User: The target is a PTS EIIA type-2 domain-containing protein: MLMYIKDFLSKKAIEPKLKARTKEEVLEELTSLLEKTGKLRDKKEFLKVIEEREELGSTGIGYNVAIPHARSSGIKSLVGAIGISKKGIDFDALDKEPVHLFFILGAPKDAAGNYLKALATVSRFLRHRKYHQSLLEAETLENILEIVQKEAI
The starting design is a 93-residue minibinder: MKPLTEEDKKALEEIAKLLIAMIEDDAGIRERADKILEIGRKHPEVLEDALEAFERFMDAHEAGSEDADLLIEDLYFKLAIMLADAERREREQ

The two are predicted to dock like this:
């Protein structure tokens, strides 16, 4: 069964111009973006868990991309958010370069299978050269939304 | 880093499915672990680090550590990135 980015990303969770300047700030801002979807049960709990996950090892996977992710009792259902930092953020990425493109993913504790499938879906999406380049160049919510909708075709 | 062979990709995909099965259900965990190790030994250049991470997961799981879920999920994430990189390289050919 195929899963598409649009299945767990809504336009409410798209921010073309993140304000955060630090790793801690961007995790907070991305968590606030997820909150706009109505799928967070407990924002503080999710932020705690995502920070703990990031301490295990950075999710900055190279090529200016990070995929912060966690399962938490603070999440009602599988949900993602996209944020773009034009200046870039030091996220301790594996290639030691700043991160500009963030896809945060949250899931409830009882959705492990779907959570991992979504994580693989996001990984393929952000590694796809066309989508990766278009997202880095995007300036508006509508630009980002069009890219996400094309992935599903 | 060298491109993955088709055999390498199939091994990574099979291990990823086994990891999902293990995180969803404790039943048969030893049998699944044995299969992961068997597959990994056939692909040492590609999977040496993954097998080391898997052993850390198994140690944490047997100890009842809270870290076990995070370790297996981090391993899955790394395999997913490797597969995504392989697909990207195929498109670039």
């Amino acid at each position: 069964m195929l899963m598409y980015i649009k299945d767990f990303l809504s336009k409410k969770a798209i921010e073309p111009k993140l304000k955060a300047r630090t790793k801690e700030e961007v995790l907070e801002e991305l968590t606030s973006l997820l909150e706009k979807t109505g799928k967070l049960r407990d924002k503080k709990e999710f932020l705690k868990v995502i920070e703990e996950r990031e301490e295990l090892g950075s999710t900055g996977i190279g090529y200016n991309v990070a995929i912060p992710h966690a399962r938490s009792s603070g999440i009602k259902s599988l949900v993602g958010a996209i944020g773009i930092s034009k200046k870039g953020i030091d996220f301790d990425a594996l290639d030691k370069e700043p991160v500009h493109l963030f896809f945060i993913l949250g899931a409830p504790k009882d959705a492990a299978g779907n959570y991992l499938k979504a994580l693989a879906t996001v990984s393929r999406f952000l590694r796809h050269r066309k989508y990766h380049q278009s997202l880095l160049e995007a300036e508006t919510l509508e630009n980002i939304l069009e890219i996400v909708q094309k992935e599903a075709i | 880093m060298k491109p993955l062979t088709e055999e390498d990709k199939k091994a990574l995909e099979e291990i990823a499915k086994l990891l999902i099965a293990m995180i969803e259900d404790d039943a048969g965990i030893r049998e699944r672990a044995d299969k992961i190790l068997e597959i990994g030994r056939k692909h040492p250049e590609v999977l040496e680090d993954a097998l080391e991470a898997f052993e850390r997961f198994m140690d944490a799981h047997e100890a009842g550590s809270e870290d076990a879920d995070l370790l297996i999920e981090d391993l899955y994430f790394k395999l997913a990135i490797m597969l995504a990189d392989a697909e990207r390289r195929e498109r670039e050919q």
Where do they meet?

Expert: Binder helix 4 supplies most of the interface, setting Phe77 among target Thr59, Ile61, Ile67, His69 and Leu119. Its acidic residues pair with target Arg53, Arg71, Arg127 and Arg129, while binder helix 1 covers target Ala112, Gly113 and Leu116. All structures and binding outcomes here are computed, with no measurements behind them.

User: Does a binder with p.Glu24Asp, p.Glu73Tyr, p.Asp74Gln and p.Phe77Met hold the target more tightly than the starting baseline?

Expert: No, far less tightly, by prediction. The mutant has no reliable placement, so any explanation is inference. It removes the charges that pair with target Arg71 and Arg53, along with the ring filling the hydrophobic pocket.

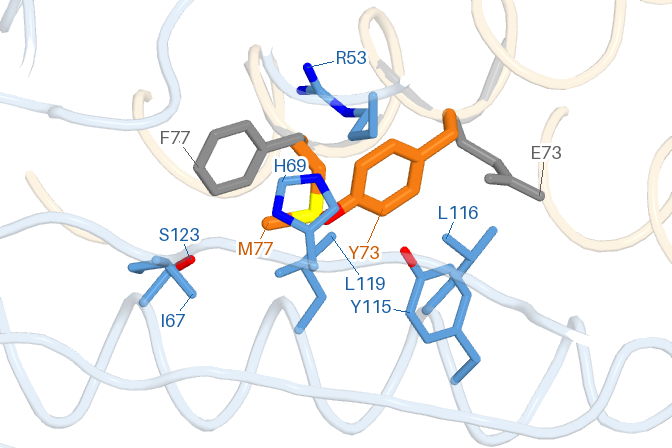
Mutations p.Phe77Met and p.Glu73Tyr are overlaid on the earlier pose near target His69, Tyr115 and Leu119, with old side chains gray, new ones orange and target residues blue. Throughout, dashed lines are the polar contacts of just the one model drawn; the text counts only contacts that most of the models share.

User: What would you anticipate from p.Tyr76Phe with p.Arg91Gln?

Expert: A predicted improvement, making this the baseline. Binder Phe76 still lies against target Leu116 and Ala120, a nonpolar patch with no obvious need for a hydroxyl. Binder residue 91 trades contact with target His128 for a hydrogen bond to the Arg129 backbone, shedding positive charge beside a basic surface. Either mutation could be responsible.

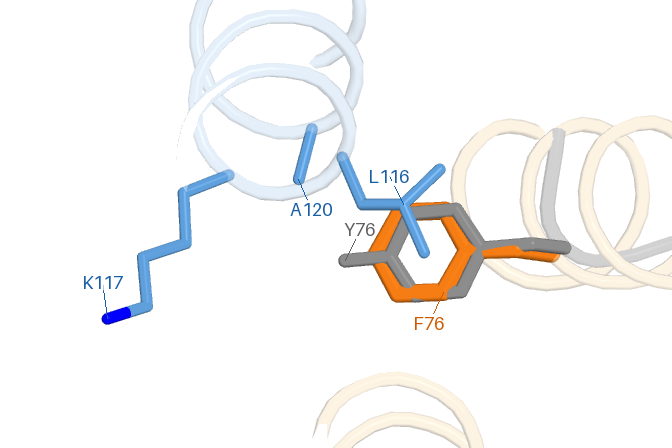
Mutation p.Tyr76Phe is shown beside target Leu116, Lys117 and Ala120.

User: How do p.Phe77Leu and p.Ala84Ile change binding?

Expert: They erode predicted binding severely. Binder Leu77 only grazes the pocket that phenylalanine fills, while Ile84 reaches target Tyr63 and Leu126. An underfilled pocket and extra bulk farther along may both unseat the helix.

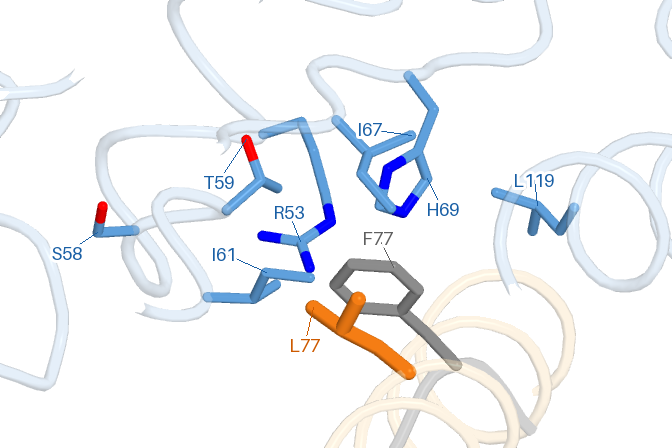
Target Thr59, Ile61, Ile67 and His69 surround p.Phe77Leu.

User: Tighter, looser or the same with p.Asp26Pro, p.Glu45Asp, p.Phe54Leu and p.Glu73Asp?

Expert: Looser, as modelled. Of these binder positions, only 73 steadily touches the target. Aspartate keeps the salt bridge to target Arg71 and adds hydrogen bonds, but leaves Leu116, and the pose shifts. The shorter side chain may pull the binder out of position.

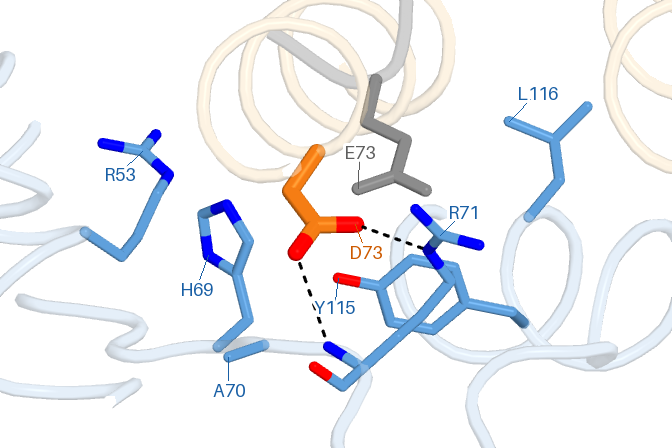
Mutation p.Glu73Asp appears with target Arg71, Tyr115 and Leu116.

User: Do p.Glu24Met and p.Leu70Trp make the binder stick better?

Expert: No, predicted binding worsens. The new side chains keep their respective target neighbours, Gly113 and Leu56, but binder Asp69 loses its salt bridge to target Arg71 and helix 1 loses some packing. The added hydrophobic surface apparently finds nothing new to cover.

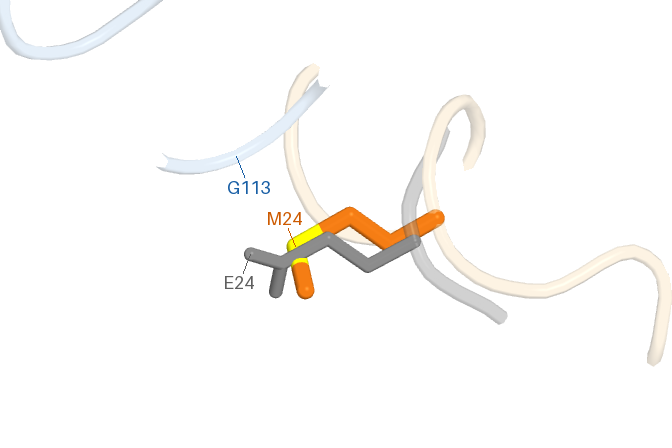
Mutation p.Glu24Met is drawn beside target Gly113.

User: Does the p.Ile81Val, p.Glu92Lys mutant bind more tightly than the baseline?

Expert: No, about as tightly in the prediction, so the baseline stays. Binder Val81 still reaches target Ile61. Binder Lys92 replaces a salt bridge to target Arg129 with a like-charge encounter, suggesting that this pairing near the binder's end matters little.

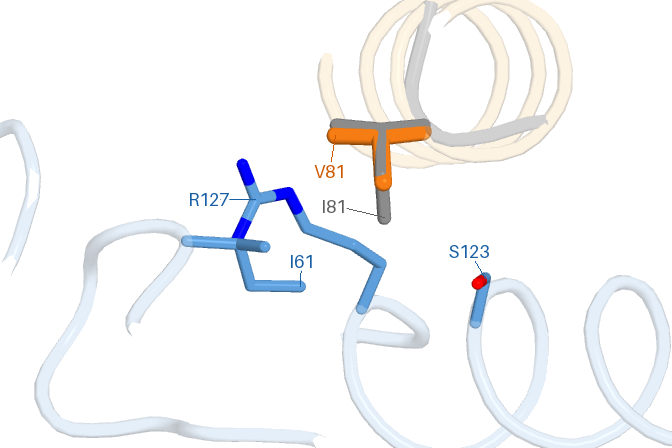
Mutation p.Ile81Val appears with target Ile61, Ser123 and Arg127.

User: What should I expect from p.Glu24Arg with p.Gln91Arg?

Expert: A predicted decline. Binder Arg24 puts positive charge near target Lys117, while binder Arg91 returns to target His128 and gives up the backbone hydrogen bond. Both add cations facing an already basic surface, a plausible cost.

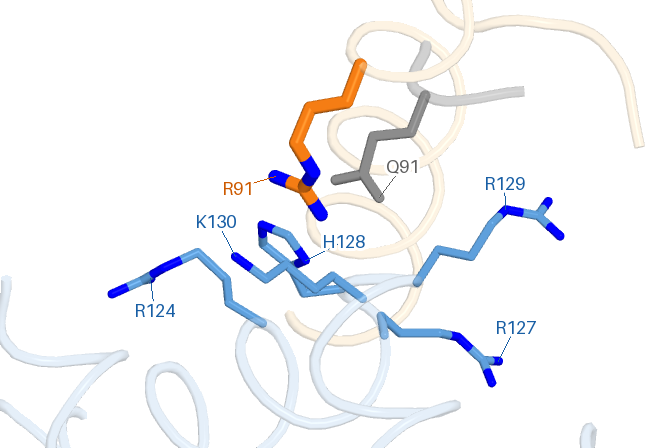
Mutation p.Gln91Arg is shown near target Arg127, His128 and Arg129.

User: Briefly, what do p.Ile20Val and p.Ala84Arg do?

Expert: They sharply erode modelled binding. Binder Val20 keeps target Leu116 but loses Lys117. Binder Arg84 puts a long cation against target Arg124 and Arg127, and the salt bridge from binder Glu87 to Arg124 disappears. Crowding and repulsion probably contribute.

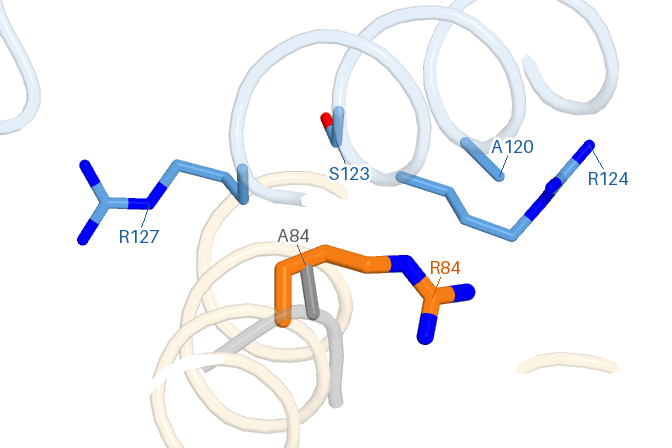
Target Ser123, Arg124 and Arg127 flank p.Ala84Arg.

User: What is the verdict on p.Leu70Phe with p.Phe76Leu?

Expert: Much looser, as computed. Binder Phe70 adds contacts with target Glu52 and Arg53, but binder Leu76 leaves target Leu116 and Ala120 for Tyr115, and the pose moves. The ring at 76 may help set the helix's position, though the effects aren't separated.

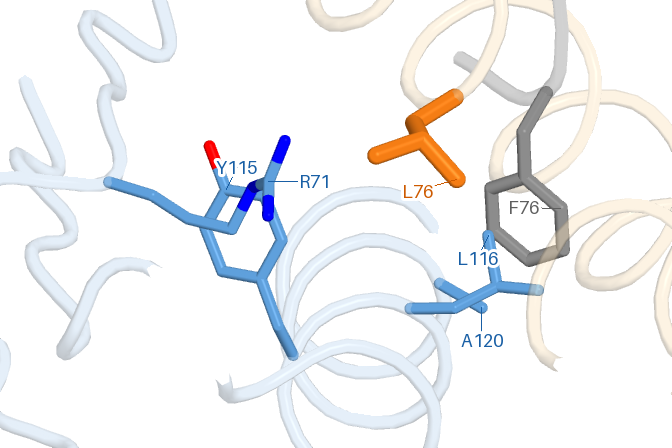
Mutation p.Phe76Leu appears with target Tyr115, Leu116 and Ala120.

User: Would p.Ile23Trp, p.Glu73Trp, p.Asp85Gln and p.Glu92Gln help it stick?

Expert: No, predicted binding is far worse, with no trustworthy pose. The tryptophans may be too bulky around target Leu116, and the acidic partners of target Arg71, Arg127 and Arg129 at the mutated positions all go at once.

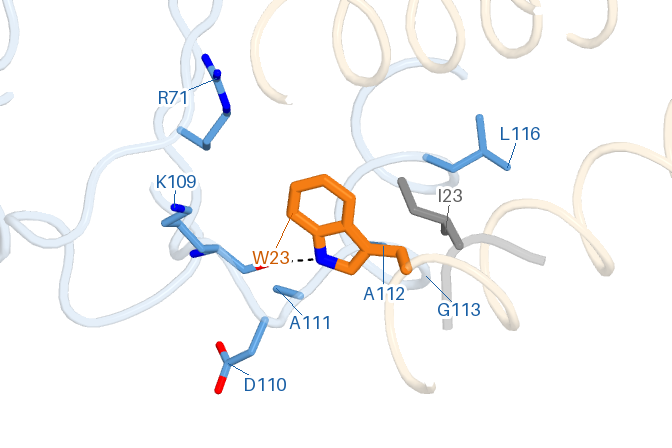
Mutation p.Ile23Trp is drawn with target Ala112, Gly113 and Leu116.

User: Is binding tighter than the baseline's with p.Ile23Val, p.Asp26Pro, p.Ile81Val and p.Asp85Asn?

Expert: Yes, it is predicted to be tighter, and all four enter the baseline. The valines preserve the isoleucines' contacts, binder Asn85 swaps a salt bridge to target Arg127 for a hydrogen bond, and binder Glu24 gains a salt bridge to target Lys117. Binder Pro26 has no lasting target contact but might stiffen its loop. No single mutation can take the credit.

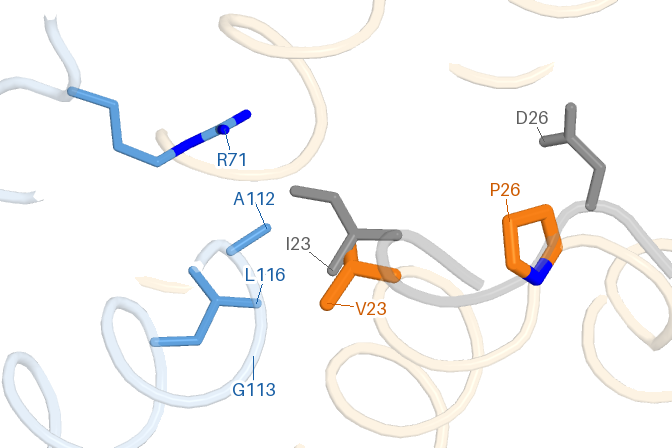
Mutations p.Ile23Val and p.Asp26Pro are shown with target Ala112, Gly113 and Leu116.

User: What outcome would you anticipate for p.Glu24Asn with p.Phe76Ile?

Expert: A steep predicted decline. Binder Asn24 turns to target Asp110 and Ala111, giving up the Lys117 salt bridge. Binder Ile76 keeps target Leu116 but loses Ala120, again suggesting that a branched side chain substitutes poorly for the ring.

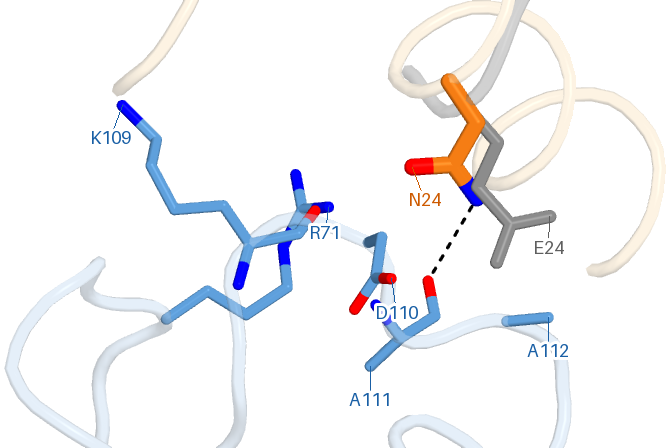
Mutation p.Glu24Asn appears near target Asp110 and Ala111, with the old binder overlaid on the new pose.

User: How do p.Ile20Lys and p.Ala80Gln affect binding?

Expert: They weaken it in the prediction. Binder Lys20 keeps target Leu116 but loses Lys117, which also parts from binder Glu24, perhaps because of the added positive charge. Binder Gln80 gains a hydrogen bond to target Arg124, but may be bulky for its spot against Ala120.

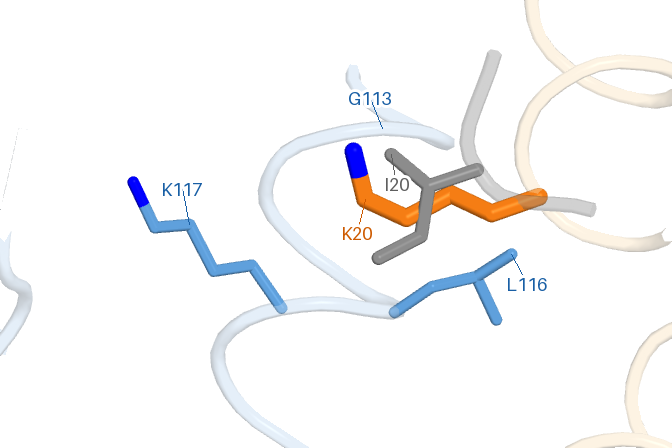
Mutation p.Ile20Lys is drawn beside target Gly113, Leu116 and Lys117.

User: Tighter, looser or the same for p.Phe54Leu with p.Asp69Gly?

Expert: About the same, as modelled, and neither is kept. Binder residue 54 has no stable target contact either way. Binder Gly69 gives up a salt bridge to target Arg71, possibly affordable because binder Glu73 still pairs with that arginine.

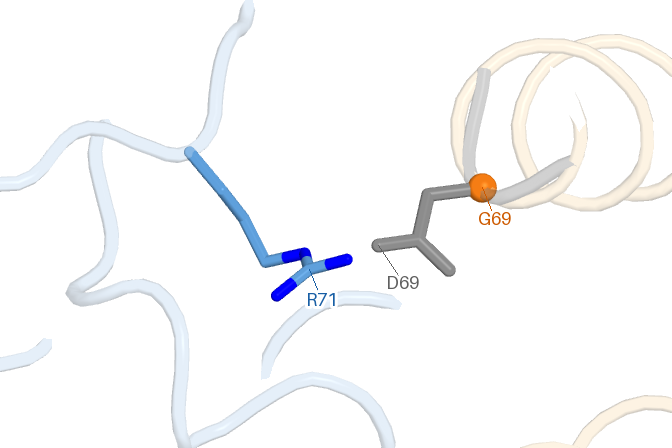
Mutation p.Asp69Gly is shown with target Arg71.

User: Does the binder stick better with p.Lys9Arg, p.Glu45Asp, p.Glu73Asp and p.Asn85Asp?

Expert: No, computed binding is much worse. Binder residues 9 and 45 stay off the interface, and Asp85 regains its salt bridge to target Arg127. Binder Asp73 again loses target Leu116 as the pose shifts. That repetition casts suspicion on the shorter acid, although p.Glu45Asp accompanies it both times.

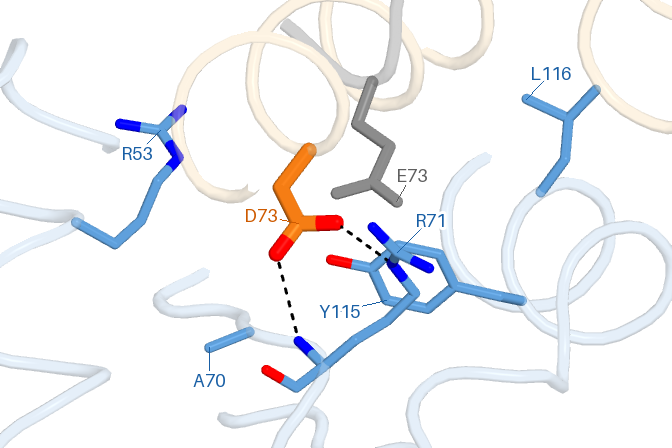
Target Arg71, Tyr115 and Leu116 are drawn around p.Glu73Asp.

User: Does the p.Leu70Asn, p.Ala80Met mutant bind more tightly than the baseline?

Expert: No, far less tightly, by prediction. Binder Asn70 loses only a glancing contact with target Leu56. Binder Met80 extends past target Ala120 to Ser123, while binder Phe77 loses target Ile67 and binder Asn85 loses its hydrogen bond. Methionine may wedge the helix away.

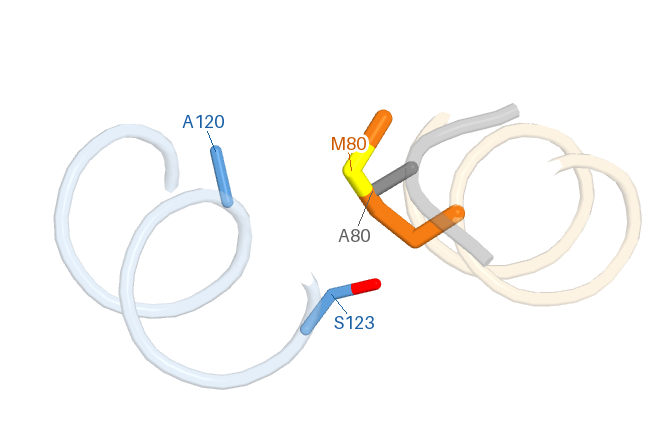
Mutation p.Ala80Met appears beside target Ala120 and Ser123.

User: Which design comes out best overall?

Expert: The best predicted binder carries p.Ile23Val, p.Asp26Pro, p.Tyr76Phe, p.Ile81Val, p.Asp85Asn and p.Arg91Gln: MKPLTEEDKKALEEIAKLLIAMVEDPAGIRERADKILEIGRKHPEVLEDALEAFERFMDAHEAGSEDADLLIEDLFFKLAVMLANAERREQEQ

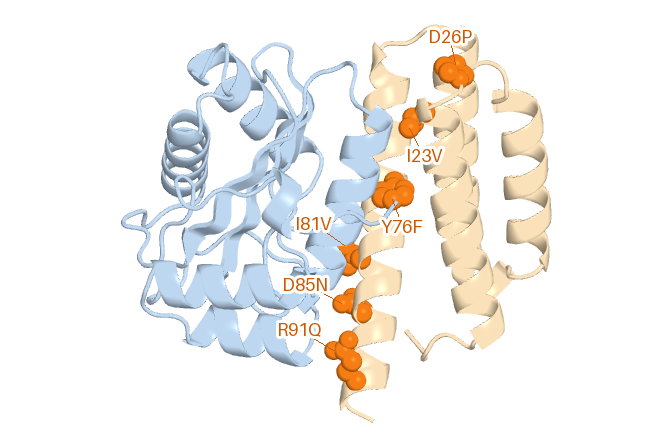
The whole complex shows the target in pale blue and the binder in pale orange, with side chains that differ from the start as orange spheres.

User: What does this target want from a binder?

Expert: The predictions favor a closely fitted hydrophobic centre with polar edges, though the mutations come in groups, so each position's role is inferred. On binder helix 4, that means Phe77 in the pocket, Phe76 over target Leu116 and Ala120, small residues at 80 and 84, and Glu73, long enough to reach both target Arg71 and Leu116.

On binder helix 1, they favor Ile20, a modest branched residue at 23, and Glu24 facing target Lys117. Neutral hydrogen bonders suit binder positions 85 and 91, while the salt bridges from 69 and 92 look dispensable. The predictions argue against replacing the central rings with aliphatic side chains, adding bulk where the helices meet closely, and placing new positive charge near target Lys117, Arg124 or Arg127.